Student: I want to learn what makes a nanobody suit this target, a late competence development ComFB family protein from Tepidibacter. The sequence may be only one domain of it.
Target sequence: MNELKNYMEDLVDIHLNKLLEEYKDVCKCNRCILDIKAMALNNLKPRYGVTQRGNLFIRIDESTNESNVKIISEIIKAIEKVSKNPHGGDE
Starting nanobody: QVQLVESGGGSVQAGGSLRLSCAASGQTLRNAIVGWFRQAPGKEREGVAALISRRNLTYYADSVKGRFTVSLDNAKNTVYLQMNSLKPEDTALYYCAAEDVSPDSSQPDDSDFYWGQGTQVTVSA

Structure prediction before any mutation:
Amino acid sequence: MNELKNYMEDLVDIHLNKLLEEYKDVCKCNRCILDIKAMALNNLKPRYGVTQRGNLFIRIDESTNESNVKIISEIIKAIEKVSKNPHGGDE
Amino acid sequence: QVQLVESGGGSVQAGGSLRLSCAASGQTLRNAIVGWFRQAPGKEREGVAALISRRNLTYYADSVKGRFTVSLDNAKNTVYLQMNSLKPEDTALYYCAAEDVSPDSSQPDDSDFYWGQGTQVTVSA
């Protein structure tokens, strides 16, 4: 079974999880995390590929490693914006 | 215009140390993300470290964590990359890049990173 997947969601998850270990003073509730992810993803180019039952991923754009720092930049901008107006009551 | 000038590259034997500098003009680094990147011949460019200046937060690639340290001198508007315990696989052309990450809507257009010209680091076995 083939699935269409945006790998940028996975990359954002990986980098956000690492960055949040360093951020001690920001809200990490589920709503704030989703707001951060949405804001970052909306400012990043998608990386669509096709998978087969979790065994094969097409990783077409891995040759542009500068995208890791762009991903981090957009996540940090999102963290800063969300932290100014957090959803502290949604949990 | 914003310009970034790297310096401090050179040749060193394995186990040695180098400190790279990235001097910025035309824009302050205090409100920036400053990234250090490297590209070895025949390989894709990879990010090795980043500094989020306003929060003094750092990011390091797993391959350099514990060996490299990034820091900022606001008075000189210069970011440093201290590279210790160098290995032959650290041989590459090293670049710095910067992007303003202020959330203020009055800031200039949010463009991609500004890049330096690079400085060569060569580590002999």
How does the starting design sit?

Tutor: Numbering simply runs along each chain as shown, not by an antibody scheme. The nanobody lies mainly against the target's helices, over a stretch from Glu62 to Lys84, and also reaches Glu22, Tyr23 and Asp25. In CDR1, Ile33 packs against the target's Ser73 and Ile76. In CDR2, Arg55 packs on Tyr23 and pairs its charge with Asp25 and Glu80, Leu57 covers Glu22 and Tyr23, and Tyr59 rests on Ile72. In CDR3, Glu99 forms salt bridges with Lys70 and Lys77, while Phe113 packs on Val69, Lys70 and Ser73. Framework residues, including Phe37 and Arg45, add contacts at Val69 and Glu66.

Student: How firm is all that?

Tutor: The structures are models, and a computation, not an experiment, judged whether each change helps, harms or leaves binding alone. Each round alters the incumbent, the best design so far, and only a predicted improvement is carried forward.

Student: First round: Arg55Val and Leu57His in CDR2, with Val101Glu in CDR3. Arg55 and Leu57 hold the contacts you described, and Val101 packs on the target's Lys77. Would these changes tighten or loosen the grip on the target?

Tutor: Loosen it, by prediction, so the starting design remains the incumbent. The model gives no trustworthy placement for the variant, so its new contacts are unknown. A likely factor is that valine cannot replace arginine's charge pairing with Asp25 and Glu80, though the three changes aren't separated.

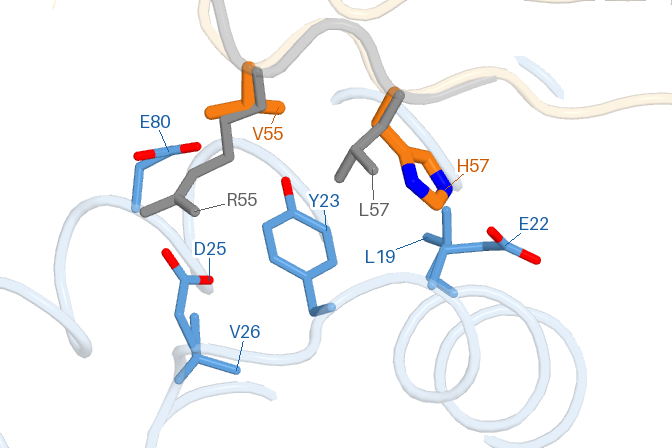
Arg55Val and Leu57His laid onto the earlier pose, near target residues Glu22, Tyr23, Asp25 and Glu80; old side chains are gray, new ones orange and the target's residues blue. Only one of the repeated predictions is pictured each time, with dashes for its possible hydrogen bonds; only those that persist from model to model count as bonds in the text.

Student: Next, three CDR3 changes: Pro103Gly, Gln107Pro and Asp109Ile. Pro103 only grazes the target's Lys84, and the other two have no lasting contact. Were the binder to carry them, how would it fare relative to the incumbent?

Tutor: Likely better, the model says, so all three are carried forward. Ile109 now packs on the target's Met39 and Lys77, and its backbone hydrogen-bonds to Lys77. Gly103's backbone bonds to Lys84, while residue 107 still touches nothing steadily. Elsewhere, Tyr59 gains a hydrogen bond to Asn68, but Ile33 loses Ile76. Part of the gain may come from a greasy side chain packing where a charged one made no contact.

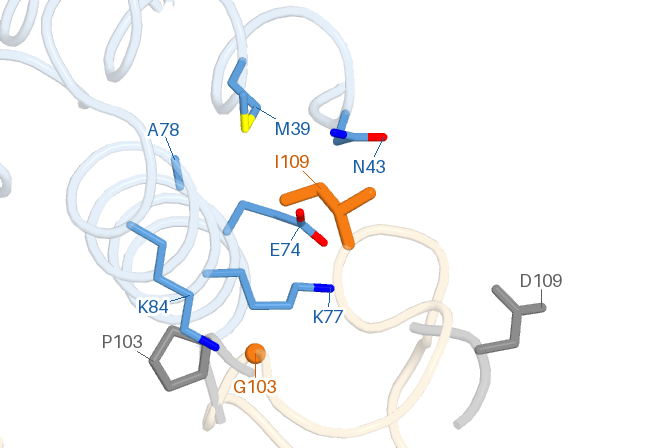
Asp109Ile and Pro103Gly, with the old binder laid onto the new pose, near target residues Met39, Lys77 and Lys84.

Student: Now Asp104Ser, Ser111Thr and Phe113Leu, all in CDR3. Asp104 has a salt bridge with the target's Lys84, Ser111's backbone bonds to Lys77, and Phe113 packs on Val69, Lys70 and Ser73. Do these substitutions tend to improve or spoil binding?

Tutor: They tend to spoil it, and badly, according to the prediction. The incumbent stays. No reliable pose emerges, so nothing can be said about new contacts. Serine has no charge to offer Lys84, which may be part of the cost.

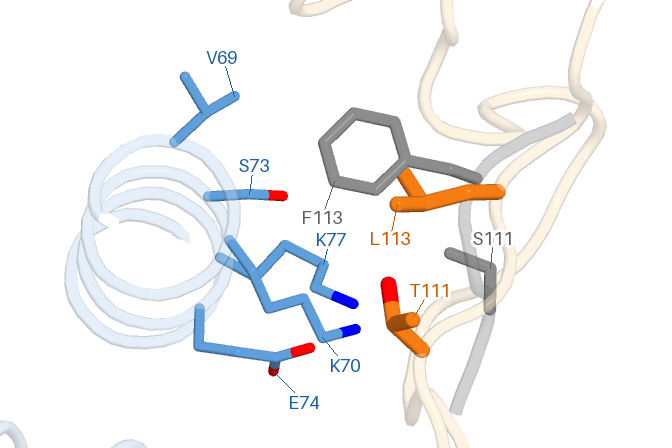
Ser111Thr and Phe113Leu laid onto the earlier pose, near target residues Val69, Lys70, Ser73 and Lys77.

Student: Then Arg55Ser in CDR2, with Gly103Asp and Ser111Thr in CDR3. In the incumbent, Arg55 packs on the target's Tyr23, while the backbones of Gly103 and Ser111 bond to Lys84 and Lys77. Tighter or looser?

Tutor: Much looser, as modelled, and the incumbent holds. The variant's placement is too uncertain to read. Serine is far smaller than arginine, so lost cover over Tyr23 is a plausible contributor. An aspartate near Lys84 might sound attractive on charge alone, but it doesn't rescue this combination.

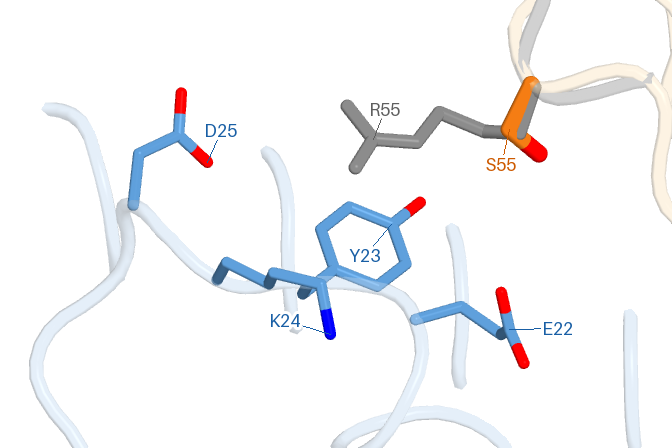
Arg55Ser laid onto the earlier pose, near target residues Glu22, Tyr23, Lys24 and Asp25.

Student: This round has Gly35Met in CDR1, Ala50Val in CDR2 and Phe113Trp in CDR3. Gly35 grazes the target's Val69, Ala50 packs on it, and Phe113 covers Val69, Lys70 and Ser73. How would the binder compare with the incumbent?

Tutor: Likely far worse, on the computed ranking, so none of the three is kept. The model cannot place this version with confidence. All three add bulk around Val69, so crowding is a reasonable suspicion, but the round can't say which one matters.

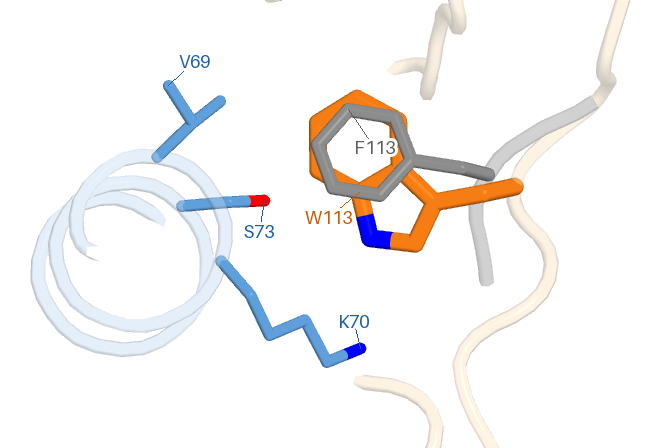
Phe113Trp laid onto the earlier pose, near target residues Val69, Lys70 and Ser73.

Student: What about Ile33Asn in CDR1, Arg55His in CDR2 and Glu99Lys in CDR3? Ile33 packs on the target's Ser73, and Arg55 on Tyr23. Glu99 has a salt bridge with Lys77 and a hydrogen bond to Ser73, though Glu74's like charge is close. Improve or spoil?

Tutor: Spoil, by a wide margin, in the prediction. The incumbent is unchanged, and the new contacts can't be read. Glu99Lys offers the simplest explanation: it sets a positive charge where a negative one had paired with Lys77. The other two changes may also contribute.

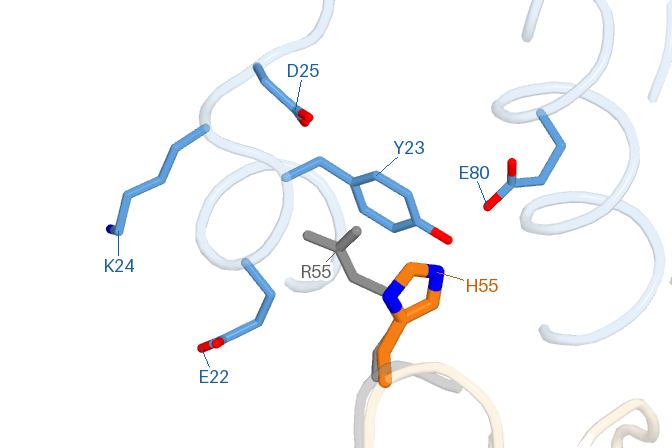
Arg55His laid onto the earlier pose, near target residues Tyr23, Asp25 and Glu80.

Student: Staying in CDR3: Glu99Leu, Gly103Ser and Phe113Tyr. Glu99 has the contacts I just listed, Gly103's backbone bonds to the target's Lys84, and Phe113 packs on Val69, Lys70 and Ser73. Would this trio tighten or loosen the grip?

Tutor: Loosen it greatly, the model predicts, leaving the incumbent in place. Again there is no dependable pose. Leucine removes the charge that pairs with Lys77, a likely loss, but the round doesn't isolate it.

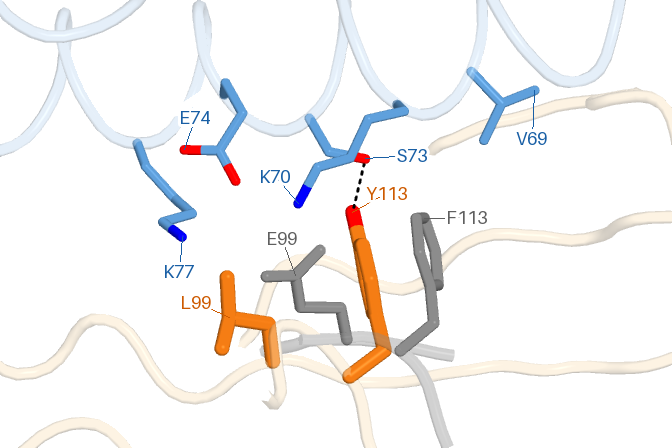
Glu99Leu and Phe113Tyr near target residues Val69, Lys70, Ser73, Glu74 and Lys77.

Student: Now Leu57Ile in CDR2 and Ile109Tyr in CDR3. Leu57 packs on the target's Glu22. Ile109 packs on Met39 and Lys77, with a backbone bond to Lys77. How might this pair fare against the incumbent?

Tutor: Likely better, by prediction, so both changes join the incumbent. Ile57 packs on Tyr23 as well as Glu22. Yet Tyr109 has no steady contact, and hydrogen bonds from Glu44 to Ser63 and from Gly103 to Lys84 disappear. The contacts don't really explain the gain.

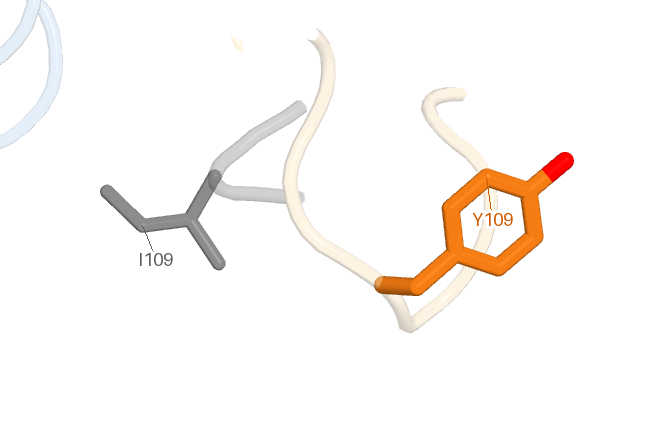
Ile109Tyr, with the old binder laid onto the new pose and no target residue close enough to be drawn.

Student: Next are Tyr109Pro and Asp112Thr, both in CDR3. Tyr109 touches nothing steadily, while Asp112 has a salt bridge with the target's Lys70. Does the pair tend to help or hurt?

Tutor: It tends to hurt, on the computed evidence, and the incumbent stays. Neither new residue has a steady contact. Threonine is uncharged, so losing the pairing with Lys70 is the likeliest reason visible here.

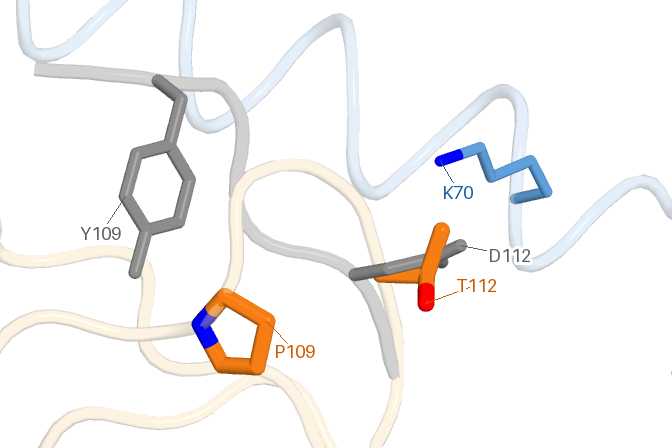
Tyr109Pro and Asp112Thr, with the old binder laid onto the new pose, near target residue Lys70.

Student: Another CDR3 set: Glu99Leu, Ser111Tyr and Phe113Tyr. Glu99 still pairs with the target's Lys77 and bonds to Ser73. Ser111 bonds to Lys77 through both backbone and side chain, and Phe113 packs on Lys70 and Ser73. Tighter or looser?

Tutor: Far looser, in the model's judgment, so the incumbent survives. The new arrangement isn't resolved. As before, leucine cannot supply the negative charge facing Lys77, and that probably counts against the set.

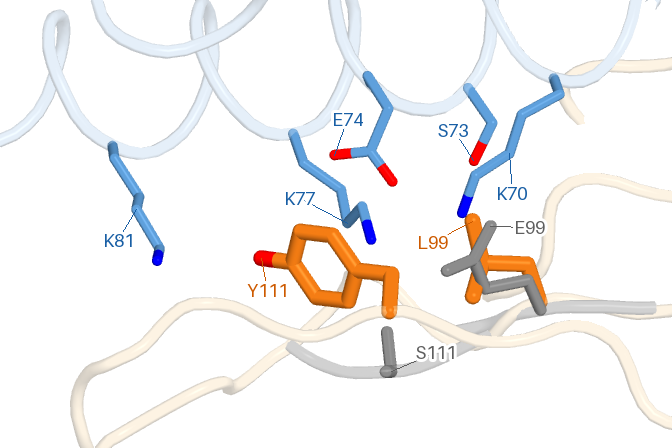
Glu99Leu and Ser111Tyr laid onto the earlier pose, near target residues Lys70, Ser73, Glu74 and Lys77.

Student: Consider Ile33Ser in CDR1, Ala50Gly in CDR2 and Gly103Asp in CDR3. Ile33 packs on the target's Ser73, Ala50 on Val69, and Gly103 just brushes Lys84. Where would that leave the binder relative to the incumbent?

Tutor: Probably far behind it, as predicted, so these changes are dropped. No pose is secure enough to show what replaces the old contacts. Serine and glycine both take away greasy surface, which may weaken packing on the helix.

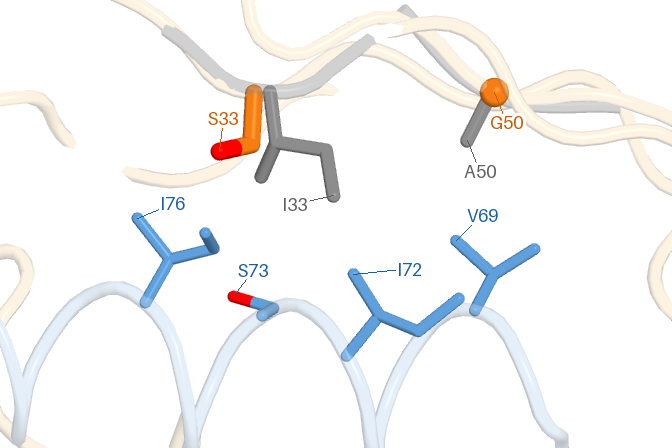
Ile33Ser and Ala50Gly laid onto the earlier pose, near target residues Val69, Ile72, Ser73 and Ile76.

Student: Now Tyr59Glu in CDR2, with Ser102Arg and Phe113Leu in CDR3. Tyr59 packs on the target's Asn68, Val69 and Ile72 and bonds to Asn68. Ser102 skims Glu80 and Lys84, and Phe113 packs on Lys70 and Ser73. Would they improve or spoil binding?

Tutor: Spoil it severely, the prediction suggests. The incumbent stands, and the variant's contacts remain unknown. Glutamate swaps an aromatic ring for a charge beside Val69 and Ile72, a poor match for greasy neighbors, though its share of the loss is uncertain.

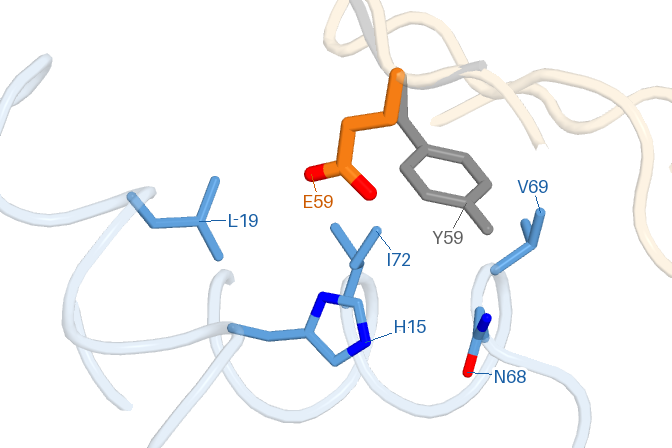
Tyr59Glu laid onto the earlier pose, near target residues Asn68, Val69 and Ile72.

Student: Three CDR2 changes this time: Ala50Glu, Ile57Phe and Tyr59Phe. Ala50 packs on the target's Val69, Ile57 on Glu22 and Tyr23, and Tyr59 keeps the contacts you just discussed. Would the grip tighten or loosen?

Tutor: Loosen substantially, by the model's reckoning, with no change of incumbent. The pose is again unreliable. Ala50Glu brings a larger, charged side chain to greasy Val69, a probable handicap. Whether Ile57Phe or Tyr59Phe would be tolerated alone isn't known.

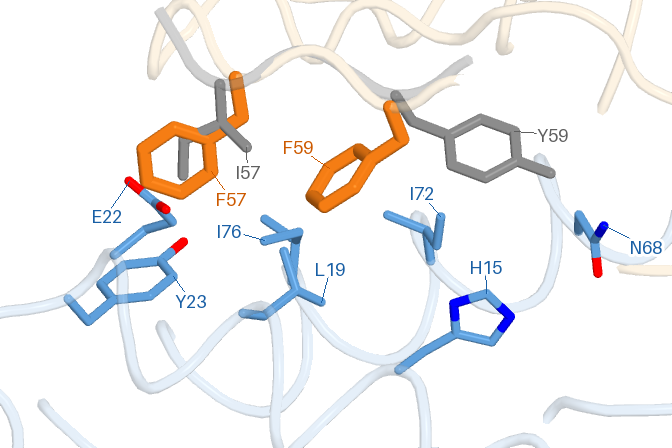
Tyr59Phe and Ile57Phe near target residues Leu19, Glu22, Tyr23, Asn68, Ile72 and Ile76.

Student: Next, Ile52Phe and Asn56Gly in CDR2, plus Glu99Asp in CDR3. Ile52 packs on the target's Ile76, Asn56 has no steady contact, and Glu99 pairs with Lys77 and bonds to Ser73. How would this version compare?

Tutor: Likely far better than the incumbent, on the computed ranking, so it takes over. Phe52 packs on Glu80 as well as Ile76. Asp99 keeps the salt bridge with Lys77 but not the bond to Ser73. Ile33 regains Ile76, and Ile57 adds Leu19 and Ile76. Phenylalanine's larger greasy surface may help, but the three changes came together.

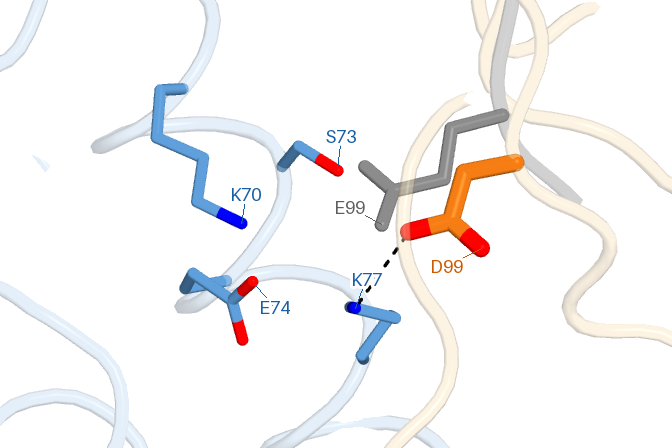
Glu99Asp near target residues Lys70, Ser73, Glu74 and Lys77.

Student: From that incumbent, Val101Pro and Asp112Thr in CDR3. Val101 skims the target's Lys77. Asp112 pairs with Lys70, with Glu74's like charge nearby. Do they tend to improve or spoil binding?

Tutor: They tend to spoil it, as modelled, so the incumbent stays. Thr112 bonds to Lys77 instead, Pro101 just touches Lys77 and Glu80, and Ser105 gains contacts with Asn43, Glu74 and Lys77. Phe113, however, loses Val69. The missing charge at 112 is a plausible reason that the new contacts don't compensate.

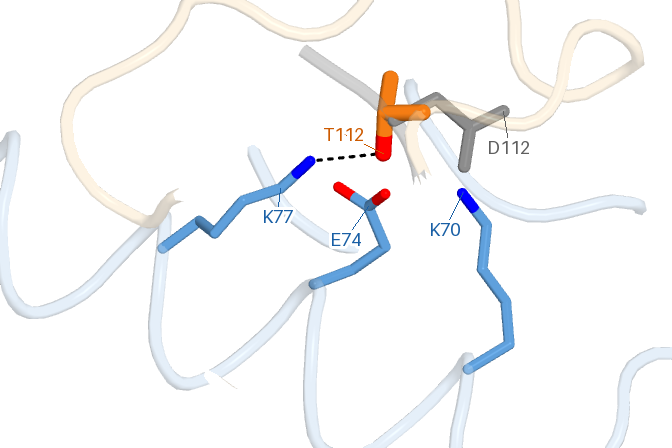
Asp112Thr near target residues Lys70, Glu74 and Lys77.

Student: Then Asn31Asp in CDR1 with Val101Pro in CDR3. Asn31 has no steady contact, and Val101 still only skims the target's Lys77. Tighter or looser?

Tutor: Looser, by prediction, and the incumbent remains. Asp31 touches nothing steadily. Pro101 lightly reaches Lys77, Glu80 and Lys81, and Tyr109 gains Asn43 and Leu44. Phe113 again loses Val69, perhaps part of the cost, but the contacts don't settle it.

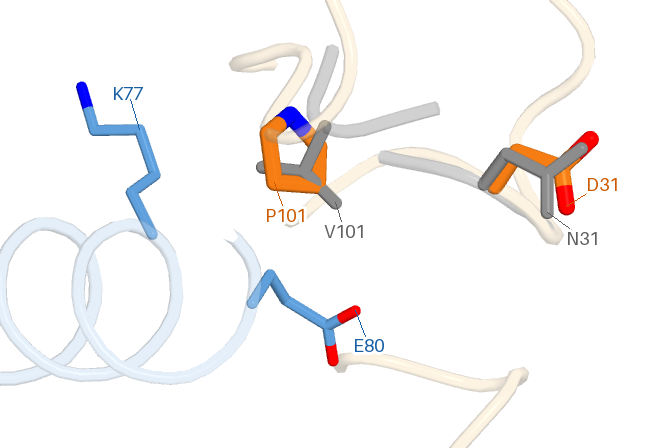
Val101Pro and Asn31Asp, with target residues Lys77 and Glu80 drawn.

Student: Now Tyr109Asp and Phe113Glu in CDR3. In this incumbent Tyr109 packs on the target's Lys81, and Phe113 on Val69, Lys70 and Ser73. How would the binder do with both?

Tutor: Likely worse than the incumbent, the model indicates, so neither is kept. Both new residues lack steady target contacts. Losing two aromatic side chains that had been packing is the probable reason.

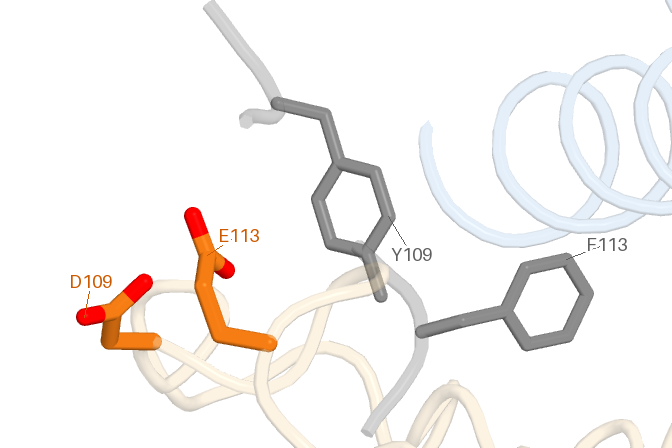
Phe113Glu and Tyr109Asp, with the old binder laid onto the new pose and no target residue close enough to be drawn.

Student: Another CDR3 trio: Val101Pro, Pro108Asp and Asp112Thr. Pro108 has no steady contact, while Val101 and Asp112 touch the target's Lys77 and Lys70 as before. Helpful or harmful?

Tutor: Harmful, in the prediction, so the incumbent is retained. The whole pose shifts. Pro101 lightly touches Ile76, Lys77, Glu80 and Lys81, but Asp108 finds no steady partner and Thr112 merely grazes Lys77. Phe52 also loses Glu80. The lost charge pair with Lys70 may contribute, though the shift blurs any single cause.

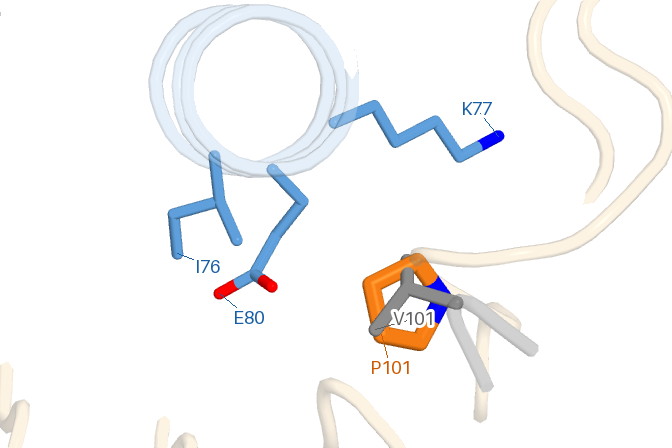
Val101Pro near target residues Ile76, Lys77 and Glu80.

Student: And Val101Pro, Asp104Pro and Asp112Thr, also in CDR3? Asp104 just brushes the target's Lys84; the other two have their usual contacts. Would the grip tighten or loosen?

Tutor: Loosen, according to the model, so the incumbent stands. Pro104's backbone bonds to Lys77, Gly103's to Lys81, and Thr112 bonds to Lys70. Pro101 still makes only light contacts. A hydrogen bond from uncharged threonine probably doesn't replace aspartate's salt bridge with Lys70.

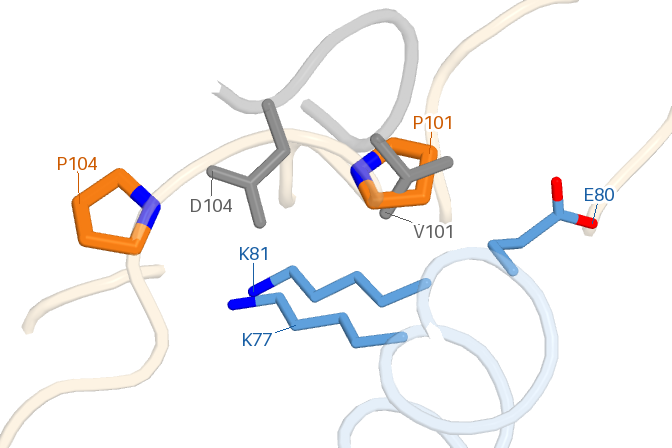
Val101Pro and Asp104Pro near target residues Lys77, Glu80 and Lys81.

Student: So which design finishes best?

Tutor: The one carrying Ile52Phe, Asn56Gly, Leu57Ile, Glu99Asp, Pro103Gly, Gln107Pro and Asp109Tyr relative to the start. It is predicted to bind far better than the starting design, with moderate confidence in its modelled interface.
Final nanobody: QVQLVESGGGSVQAGGSLRLSCAASGQTLRNAIVGWFRQAPGKEREGVAALFSRRGITYYADSVKGRFTVSLDNAKNTVYLQMNSLKPEDTALYYCAADDVSGDSSPPYDSDFYWGQGTQVTVSA

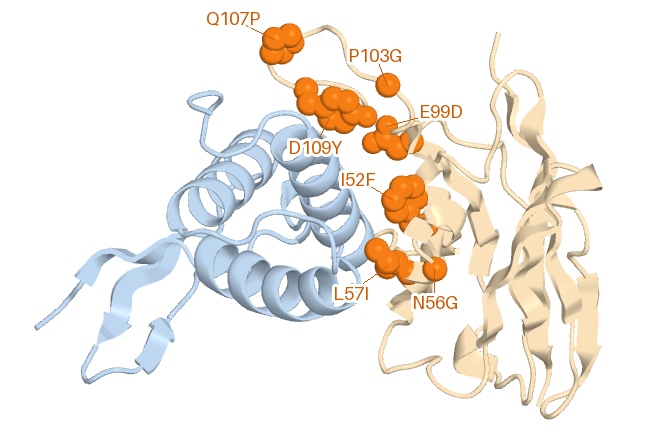
The whole final complex, with the target in pale blue, the binder in pale orange and side chains that differ from the start as orange spheres.

Student: What does this target want from a binder, then?

Tutor: The predictions favor a greasy center flanked by well-placed charges. Against the target's Val69, Ser73 and Ile76, they favor isoleucine at binder position 33, small alanine at 50 and phenylalanine at 113. Tyr59 suits Asn68, Val69 and Ile72. At 57, leucine and then isoleucine served near Glu22 and Tyr23, and phenylalanine at 52 belongs to the most successful trio.

For charge, keep a negative residue at 99 facing Lys77: glutamate and aspartate both appear in incumbents, while leucine and lysine appear only in losing sets. Keep Asp112 for Lys70, and Arg55 for Tyr23, Asp25 and Glu80.

Avoid stripping those charges, putting polar or charged residues at 33 or 50, or replacing Phe113, even with another aromatic. Proline at 101 also looks unpromising, since every set containing it lost. These are leanings, not proofs: every round combined changes, so no single substitution was isolated, and whether any of these designs really binds is unknown.